# Changing a minibinder against a Flammeovirga nucleotidyltransferase

Target, a nucleotidyltransferase from Flammeovirga: MDNFKELRWRERFQDLSKSFNKLEVALKRDHSDEIIRAGIIQFFEMTFELSWKTLKDYLESEGYEVKSPRATIQQAYQISVIKEGHQWIDALNKRNLMAHTYDEDLSLEAIHLIEKEYILLLRDLIKFFENEQ

Starting binder: NEEEEEEKKKALEPVIELLRVAFSGLIDNDLDEEEVVEFFKSKKGIPASSAKSLYDLLKEVAGDDPIGKLFLKQLEEIIEEAES

Co-folded model of the target and the binder:
Amino acid sequence: MDNFKELRWRERFQDLSKSFNKLEVALKRDHSDEIIRAGIIQFFEMTFELSWKTLKDYLESEGYEVKSPRATIQQAYQISVIKEGHQWIDALNKRNLMAHTYDEDLSLEAIHLIEKEYILLLRDLIKFFENEQ
Amino acid sequence: NEEEEEEKKKALEPVIELLRVAFSGLIDNDLDEEEVVEFFKSKKGIPASSAKSLYDLLKEVAGDDPIGKLFLKQLEEIIEEAES
């Protein structure tokens, strides 16, 4: 459809992939260190933002008009780009909560969600984009 | 207590800002040595103990990256000054 928008999602996908790889490496570090937890949360926030912006660019290149993160996720689910629509909405809703890295219990809860749930969402999306390249 | 929580928040703010700047720079590949040096001059209050953890993290995620190396150099100076 729009060659300019196709180039944009492909370029942003490269950034998403770099960001995701760094997040995976960081997740292997010792979570008892509050500085490490802060790093993981920051890497996740940036990776998640890149993920939905890449989704937005992709959907626009396919002719869809989406103006918000929620609308982007809903449209991606409707056309089977992502499979876990509810989990993506949950991650969107909890993103702001993850900014509270000073609280040990909340930051450990954030790390658990990232490690056990959200990283899988990101990995699956990256695999989809790899097949679309 | 509330006083400890507030002190913890103040200690983490410069760490979080450093992480955001470093991560953004690594992804966008758009920082040079002068910009990194100026960032560290402007960010007072990174404790030496935080600098060590930051160094270990950034070495793992970006130790071979030219921008990563710029951040590691600055963190190493903070650590070395604290140990002297």
């Amino acid at each position: 459809m729009d060659n300019f928008k196709e180039l944009r999602w492909r370029e942003r996908f490269q950034d998403l992939s770099k960001s995701f790889n760094k997040l995976e490496v960081a997740l292997k570090r010792d979570h008892s260190d509050e500085i490490i937890r802060a790093g993981i949360i920051q890497f996740f926030e940036m990776t998640f933002e890149l993920s939905w912006k890449t989704l937005k660019d992709y959907l626009e290149s396919e002719g869809y008009e989406v103006k918000s993160p929620r609308a982007t996720i809903q449209q991606a689910y409707q056309i089977s780009v992502i499979k876990e629509g509810h989990q993506w909405i949950d991650a969107l809703n909890k993103r702001n909560l993850m900014a509270h890295t000073y609280d040990e219990d909340l930051s450990l809860e954030a790390i658990h969600l990232i490690e056990k749930e959200y990283i899988l969402l990101l990995r699956d999306l990256i695999k989809f984009f790899e097949n679309e390249q | 207590n509330e006083e400890e929580e507030e002190e913890k928040k103040k200690a983490l703010e410069p760490v979080i800002e450093l992480l955001r700047v470093a991560f953004s720079g690594l992804i966008d590949n758009d920082l040079d040595e002068e910009e990194v040096v100026e960032f560290f001059k402007s960010k007072k209050g990174i404790p030496a103990s935080s600098a060590k953890s930051l160094y270990d993290l950034l070495k793992e995620v970006a130790g071979d990256d030219p921008i990563g190396k710029l951040f590691l150099k600055q963190l190493e100076e903070i650590i070395e000054e604290a140990e002297s």

Every structure and binding outcome here is a computational prediction, not a measurement.

## Step 1: K8R + I16V + L19V + F23N

Predicted affinity for K8R + I16V + L19V + F23N falls sharply from the reference, the best design so far (here the starting binder). In the binder's first helix, V19 no longer reaches target A38, and N23 gives up target S19 and K22. Binder R8 keeps the salt bridge to target E34 but approaches the like-charged R37. Lost packing and repulsion may both contribute.

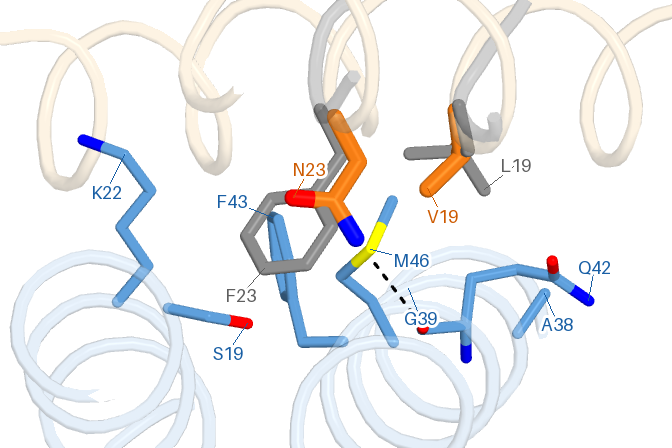
F23N and L19V near target A38, F43 and M46, with old side chains gray, new ones orange and target residues blue. Each close-up shows one of several predicted models, with close polar atoms joined by dashes; the text follows the consensus of the predictions, so the two can differ.

## Step 2: L26D + L57E

The computed outcome for L26D + L57E, against the reference, is a large loss. Binder L26 rested against target K22, and L57, in the third helix, against target A26, I36 and F43. The variant has no reliable pose, plausibly because carboxylates are costly to bury where leucines sat.

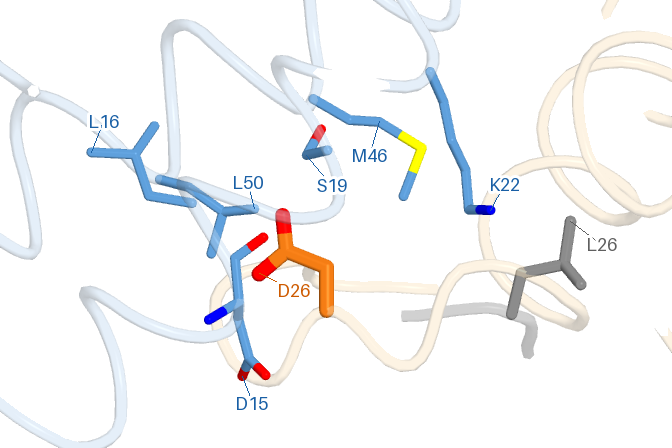
L26D near target K22 and M46, with the variant laid onto the earlier pose.

## Step 3: K9M + V61E

With K9M + V61E, modelled binding comes out much weaker than for the reference. Binder K9 lay against target Y102, and V61 against target K22, V25, A26 and F43. The variant cannot be placed with confidence; a charge facing that largely nonpolar patch is the likelier cause.

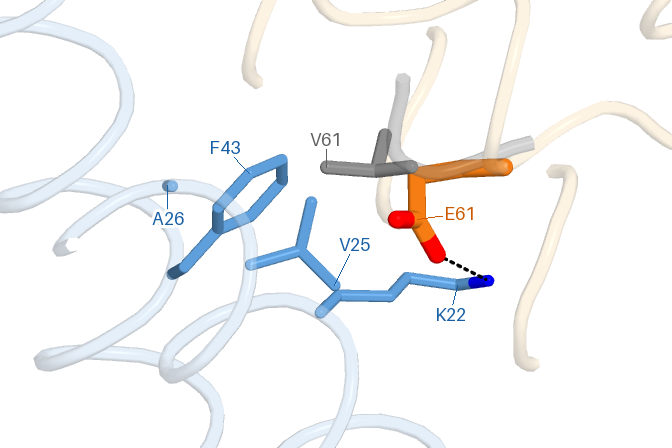
V61E with target K22, V25, A26 and F43.

## Step 4: K8W + S24Y + I27N + D56Q

The predicted verdict on K8W + S24Y + I27N + D56Q is much worsened binding. Binder I27 packed against target D15, K18, S19 and K22, whereas N27 offers hydrogen bonds to D15 and K22. Binder W8 trades the salt bridge with target E34 for packing, and Y24 settles against target M46. These additions apparently fail to repay the losses.

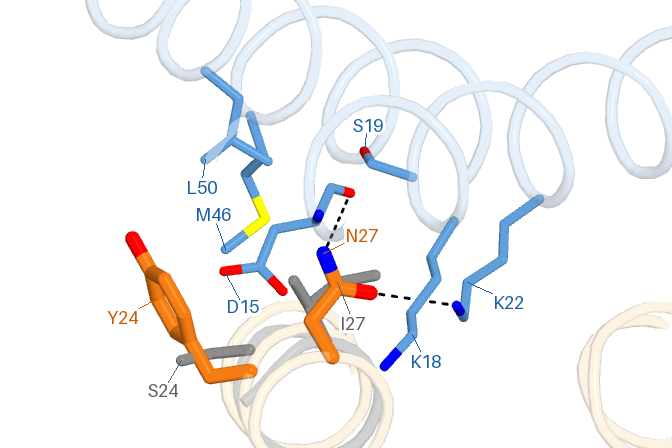
I27N and S24Y near target D15, K22 and M46.

## Step 5: R20L + I27D

Once R20L + I27D is made, the binder is expected to grip far more loosely than the reference does. Binder L20 cannot keep arginine's hydrogen bond to target Q42 or salt bridge to E45. Binder D27 only grazes the target, abandoning isoleucine's broad packing.

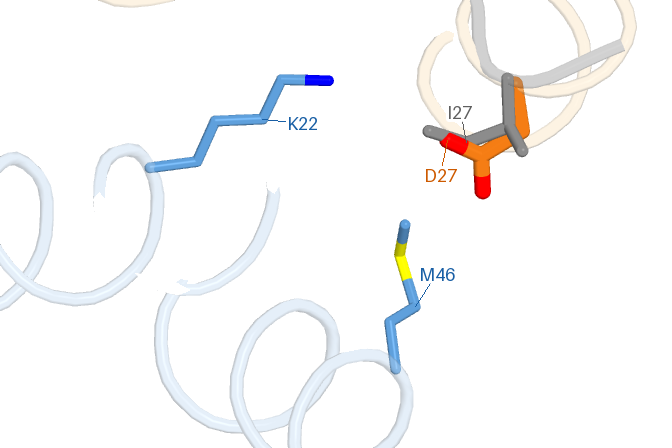
I27D near target K22 and M46, with the old binder laid onto the new pose.

## Step 6: K9R + I16S

The K9R + I16S variant is predicted to be inconsequential for binding. Binder R9 still leans on target Y102, while S16 only brushes Q42. Binder R20 also loses its bonds to target Q42 and E45, suggesting that they are dispensable. The starting binder remains the reference.

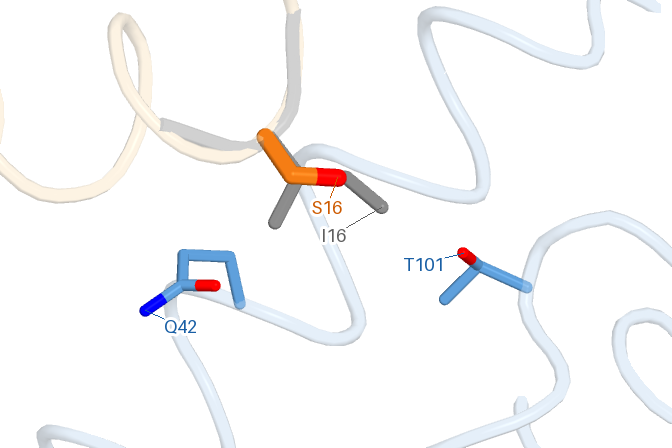
I16S with target Q42 and T101.

## Step 7: F23W + I27G

Predicted affinity for F23W + I27G drops steeply. Binder W23 keeps phenylalanine's packing partners and adds a hydrogen bond to target S19, but G27 has no side chain to cover target K18, S19 and K22. Glycine may also destabilize the helix.

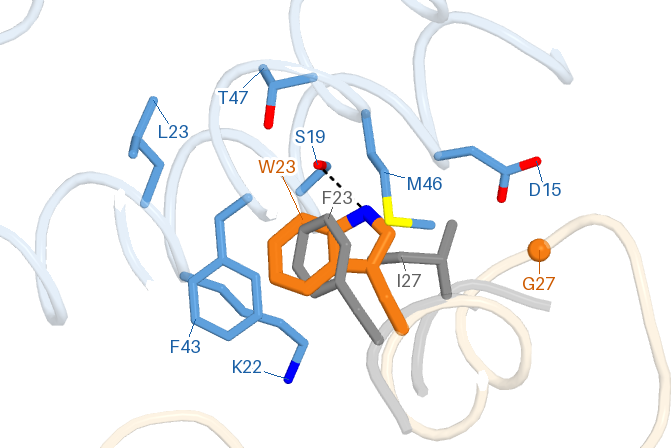
F23W and I27G near target D15, S19, K22 and F43.

## Step 8: F23P + K59R

The modelled outcome for F23P + K59R is a heavy loss relative to the reference. Binder position 59 makes no lasting target contact in either form. Binder P23 retains target F43 and M46 but loses S19 and K22, while nearby R20 leaves target Q42. Proline lacks a backbone amide hydrogen and may distort the helix.

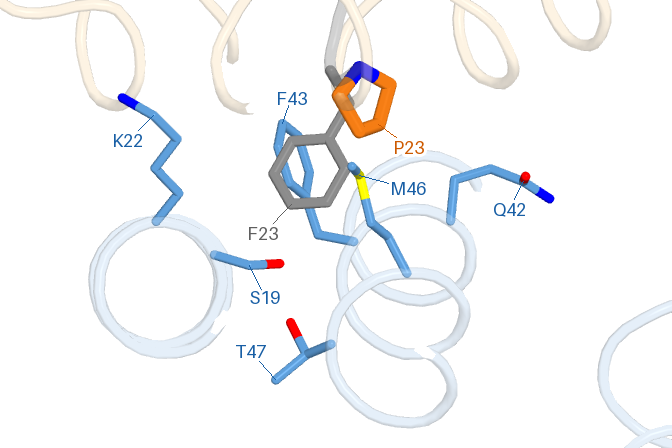
F23P near target S19, K22, F43 and M46.

## Step 9: K8H + K9R + R20Q + F23A

With K8H + K9R + R20Q + F23A, predicted binding comes out stronger than for the reference. Binder H8 hydrogen-bonds to target E34 in place of a salt bridge, R9 stays on Y102, and Q20 keeps only the packing against Q42. Binder A23 still meets target F43 and M46, and I27 now reaches M46 too.

Alanine is small and favors helices, so it may let the surfaces settle together, but no single change can take the credit. This variant becomes the reference.

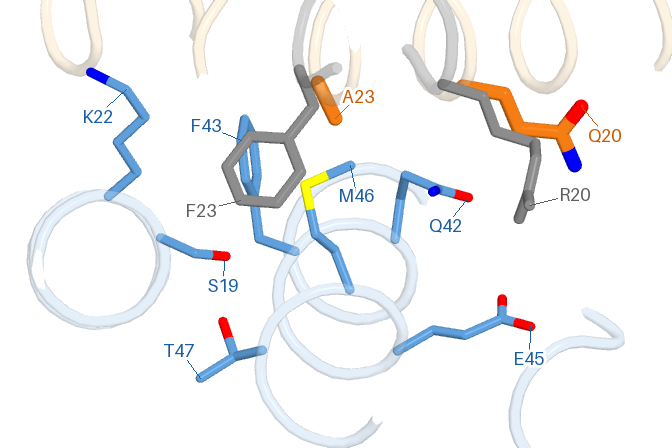
F23A and R20Q near target Q42, F43, E45 and M46.

## Step 10: R9V + I16L + L19W + L26F

For R9V + I16L + L19W + L26F, the computed verdict is greatly worsened binding. Binder W19 and F26 both add contact with target F43, and L16 adds T101. Contact gains do not explain a loss, though two larger rings may crowd the interface.

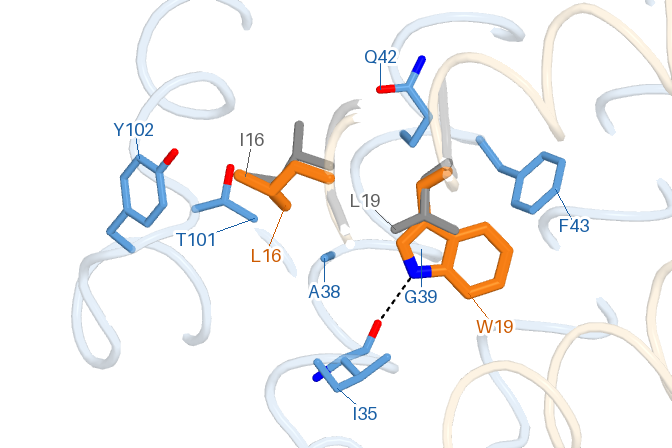
L19W and I16L near target A38, G39, F43 and Y102.

## Step 11: R9Y + D56G

Once R9Y + D56G is made, the binder should, by prediction, hold about as tightly as the reference. Binder Y9 packs against target Y102 as arginine did. Target R29 gains a hydrogen bond to the binder's G56 backbone and a salt bridge to E60, without evident benefit. Neither change is kept.

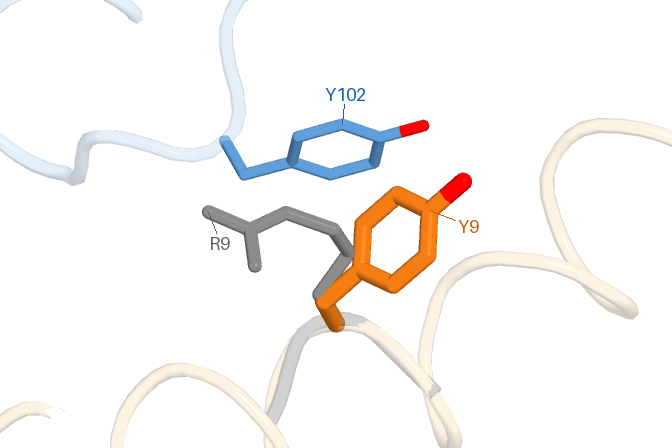
R9Y with target Y102.

## Step 12: L19M + L26F + I27V + D56E

The L19M + L26F + I27V + D56E variant is modelled as strongly detrimental. The binder's shorter V27 loses target K18 and K22, M19 shifts from target Q42 toward I35, and F26 again reaches F43. Even a conservative replacement may leave position 27 underfilled, although F26 is also shared with the loss in step 10.

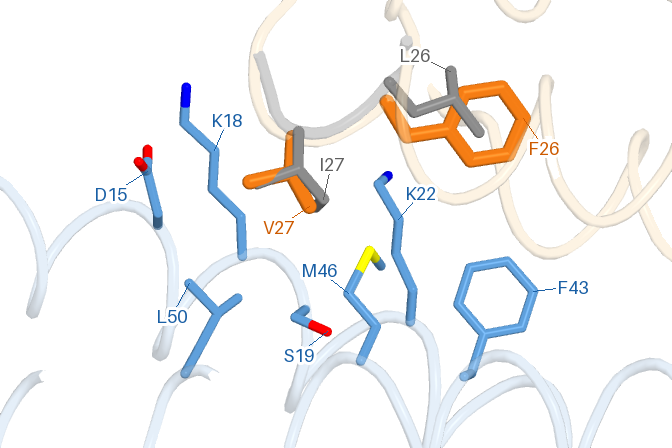
I27V and L26F near target K18, K22, F43 and M46.

## Step 13: L12M + P14A + L18A + E60D

Predicted affinity for L12M + P14A + L18A + E60D stays about the same. Binder M12 keeps target E34 and Y102 and adds I35, while D60 swaps packing on target R29 for a salt bridge. Binder positions 14 and 18 make no persistent target contact. The reference stands.

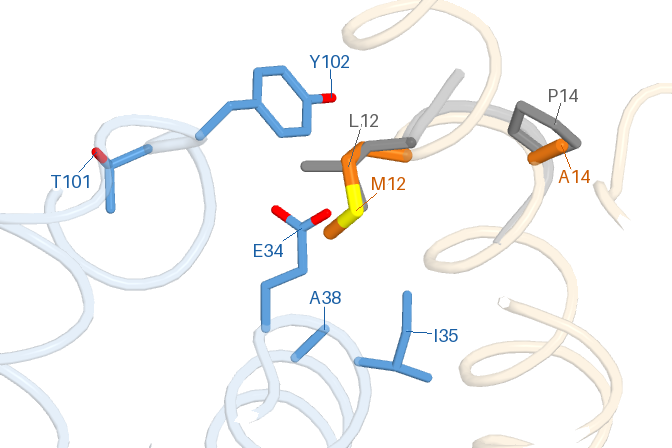
L12M and P14A, with target E34, I35 and Y102.

## Step 14: L12I + E60A

The computed outcome for L12I + E60A, compared with the reference, is a gain. Binder I12 keeps target E34 and Y102, and A60 still touches target R29. The contacts do not explain the improvement; a better fit of the branched side chain or the removal of a partly buried charge could contribute. Both changes enter the new reference.

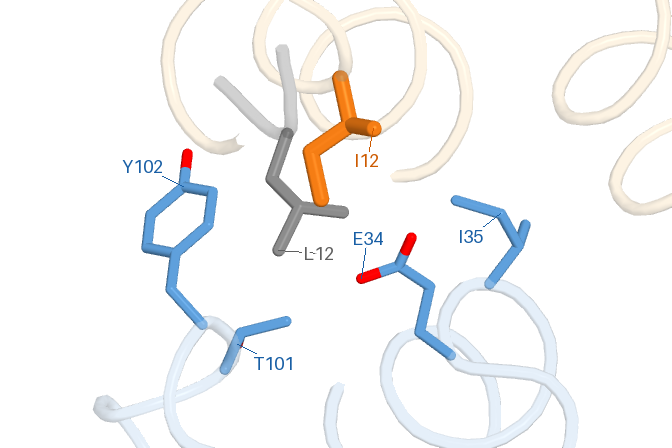
L12I with target E34, I35, T101 and Y102.

## Step 15: H8R + Q20T + A23L + D56Q

With H8R + Q20T + A23L + D56Q, predicted binding comes out weaker than for the reference. Binder R8 loses histidine's hydrogen bond and packing with target E34. Binder T20 hydrogen-bonds to target Q42, and L23 spreads from F43 onto Q42 and M46. Losing E34 may outweigh these additions.

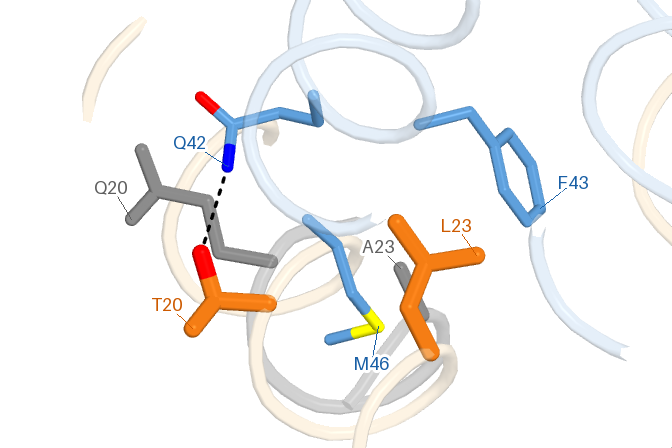
A23L and Q20T with target Q42, F43 and M46.

## Step 16: I12F + S24F + S50K + A60N

The modelled verdict on I12F + S24F + S50K + A60N is markedly worsened binding. Binder F12 loses target E34 and Y102, perhaps because its ring cannot fit isoleucine's space, and N60 only skims R29. The loss comes despite binder K50 forming a salt bridge with target E34 and F24 packing against M46.

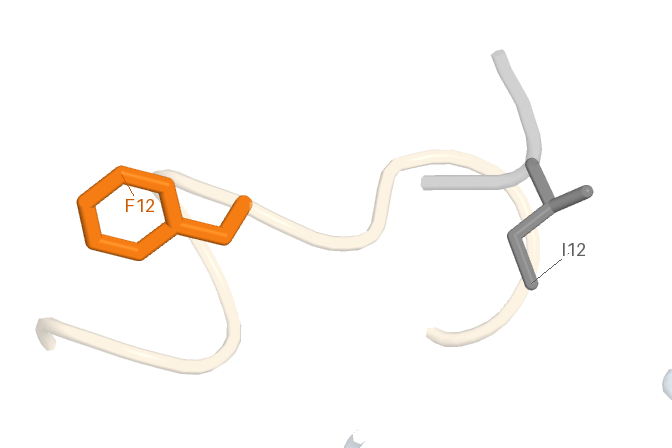
I12F, with the old binder laid onto the new pose and no target residue close enough to draw.

## Step 17: R9A + E13T + A23V + D56K

Once R9A + E13T + A23V + D56K is made, the expected grip roughly matches the reference's. Binder A9 still touches target Y102, and T13 hydrogen-bonds to it. Binder V23 reaches the same target residues as L23 did, so those contacts alone seem unlikely to explain step 15. Nothing is carried forward.

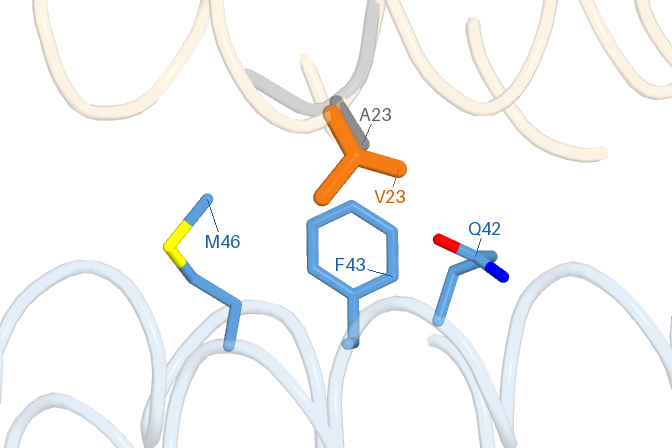
A23V with target Q42, F43 and M46.

## Step 18: H8R + Q20Y + I27Y + S53R

The H8R + Q20Y + I27Y + S53R variant is predicted to be severely detrimental. Binder Y27 leaves target D15, K18, S19 and K22, lying instead on M46 and L50, and R8 scarcely reaches E34. A salt bridge from binder R53 to target D33 and contact between binder Y20 and target H100 apparently cannot compensate.

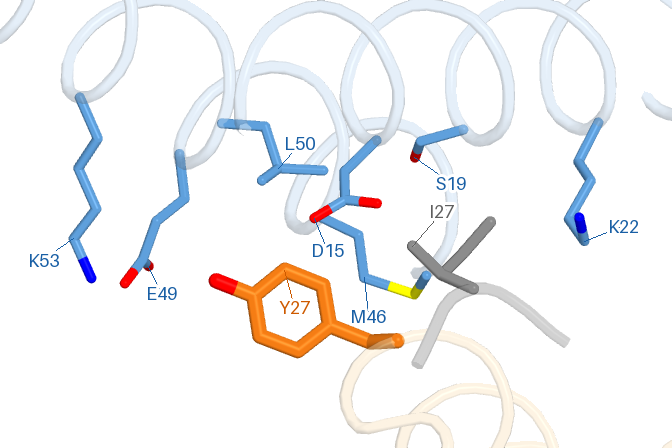
I27Y near target D15, K22, M46 and L50.

## Step 19: D32S + A48L

Predicted affinity for D32S + A48L is essentially unchanged. Binder position 32, in a loop, and position 48, in the third helix, have no stable target contact before or after, which fits the result. The reference stays.

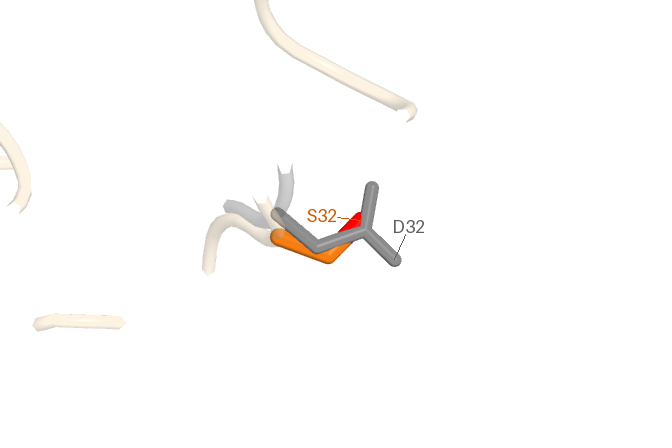
D32S, with no target residue close enough to draw.

## What this target wants from a binder

The best design comes from step 14 and carries K8H + K9R + L12I + R20Q + F23A + E60A: NEEEEEEHRKAIEPVIELLQVAASGLIDNDLDEEEVVEFFKSKKGIPASSAKSLYDLLKAVAGDDPIGKLFLKQLEEIIEEAES

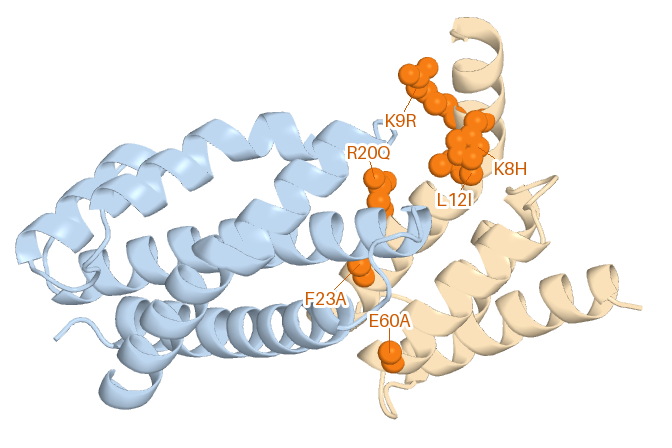
The final complex, with the target pale blue, the binder pale orange and side chains that differ from the start as orange spheres.

The predictions favor moderately sized nonpolar side chains on the binder's first and third helices, although every step combines changes, so individual preferences are inferred. Binder I27 covers target D15, K18, S19, K22 and M46, and every variant replacing it fares much worse. Binder L19 fits against target A38 and G39, L26 against K22, L57 against A26 and I36, and V61 against K22, V25 and F43. Binder position 23 suits alanine or valine facing target F43, and position 60 suits alanine beside R29.

At the other end, the predictions favor binder H8 hydrogen-bonding to target E34 and an aliphatic residue, best seen with I12, against E34 and Y102. Binder V15, S50 and S53 surround target I35, with S53 also hydrogen-bonding to D33, and Q20 rests on target Q42. Binder positions 9 and 56 tolerate variety.

The models disfavor acidic residues at binder positions 26, 27, 57 and 61, large rings at 12, 19, 26 and 27, and proline at 23. Extra contacts and salt bridges are no assurance of better predicted binding.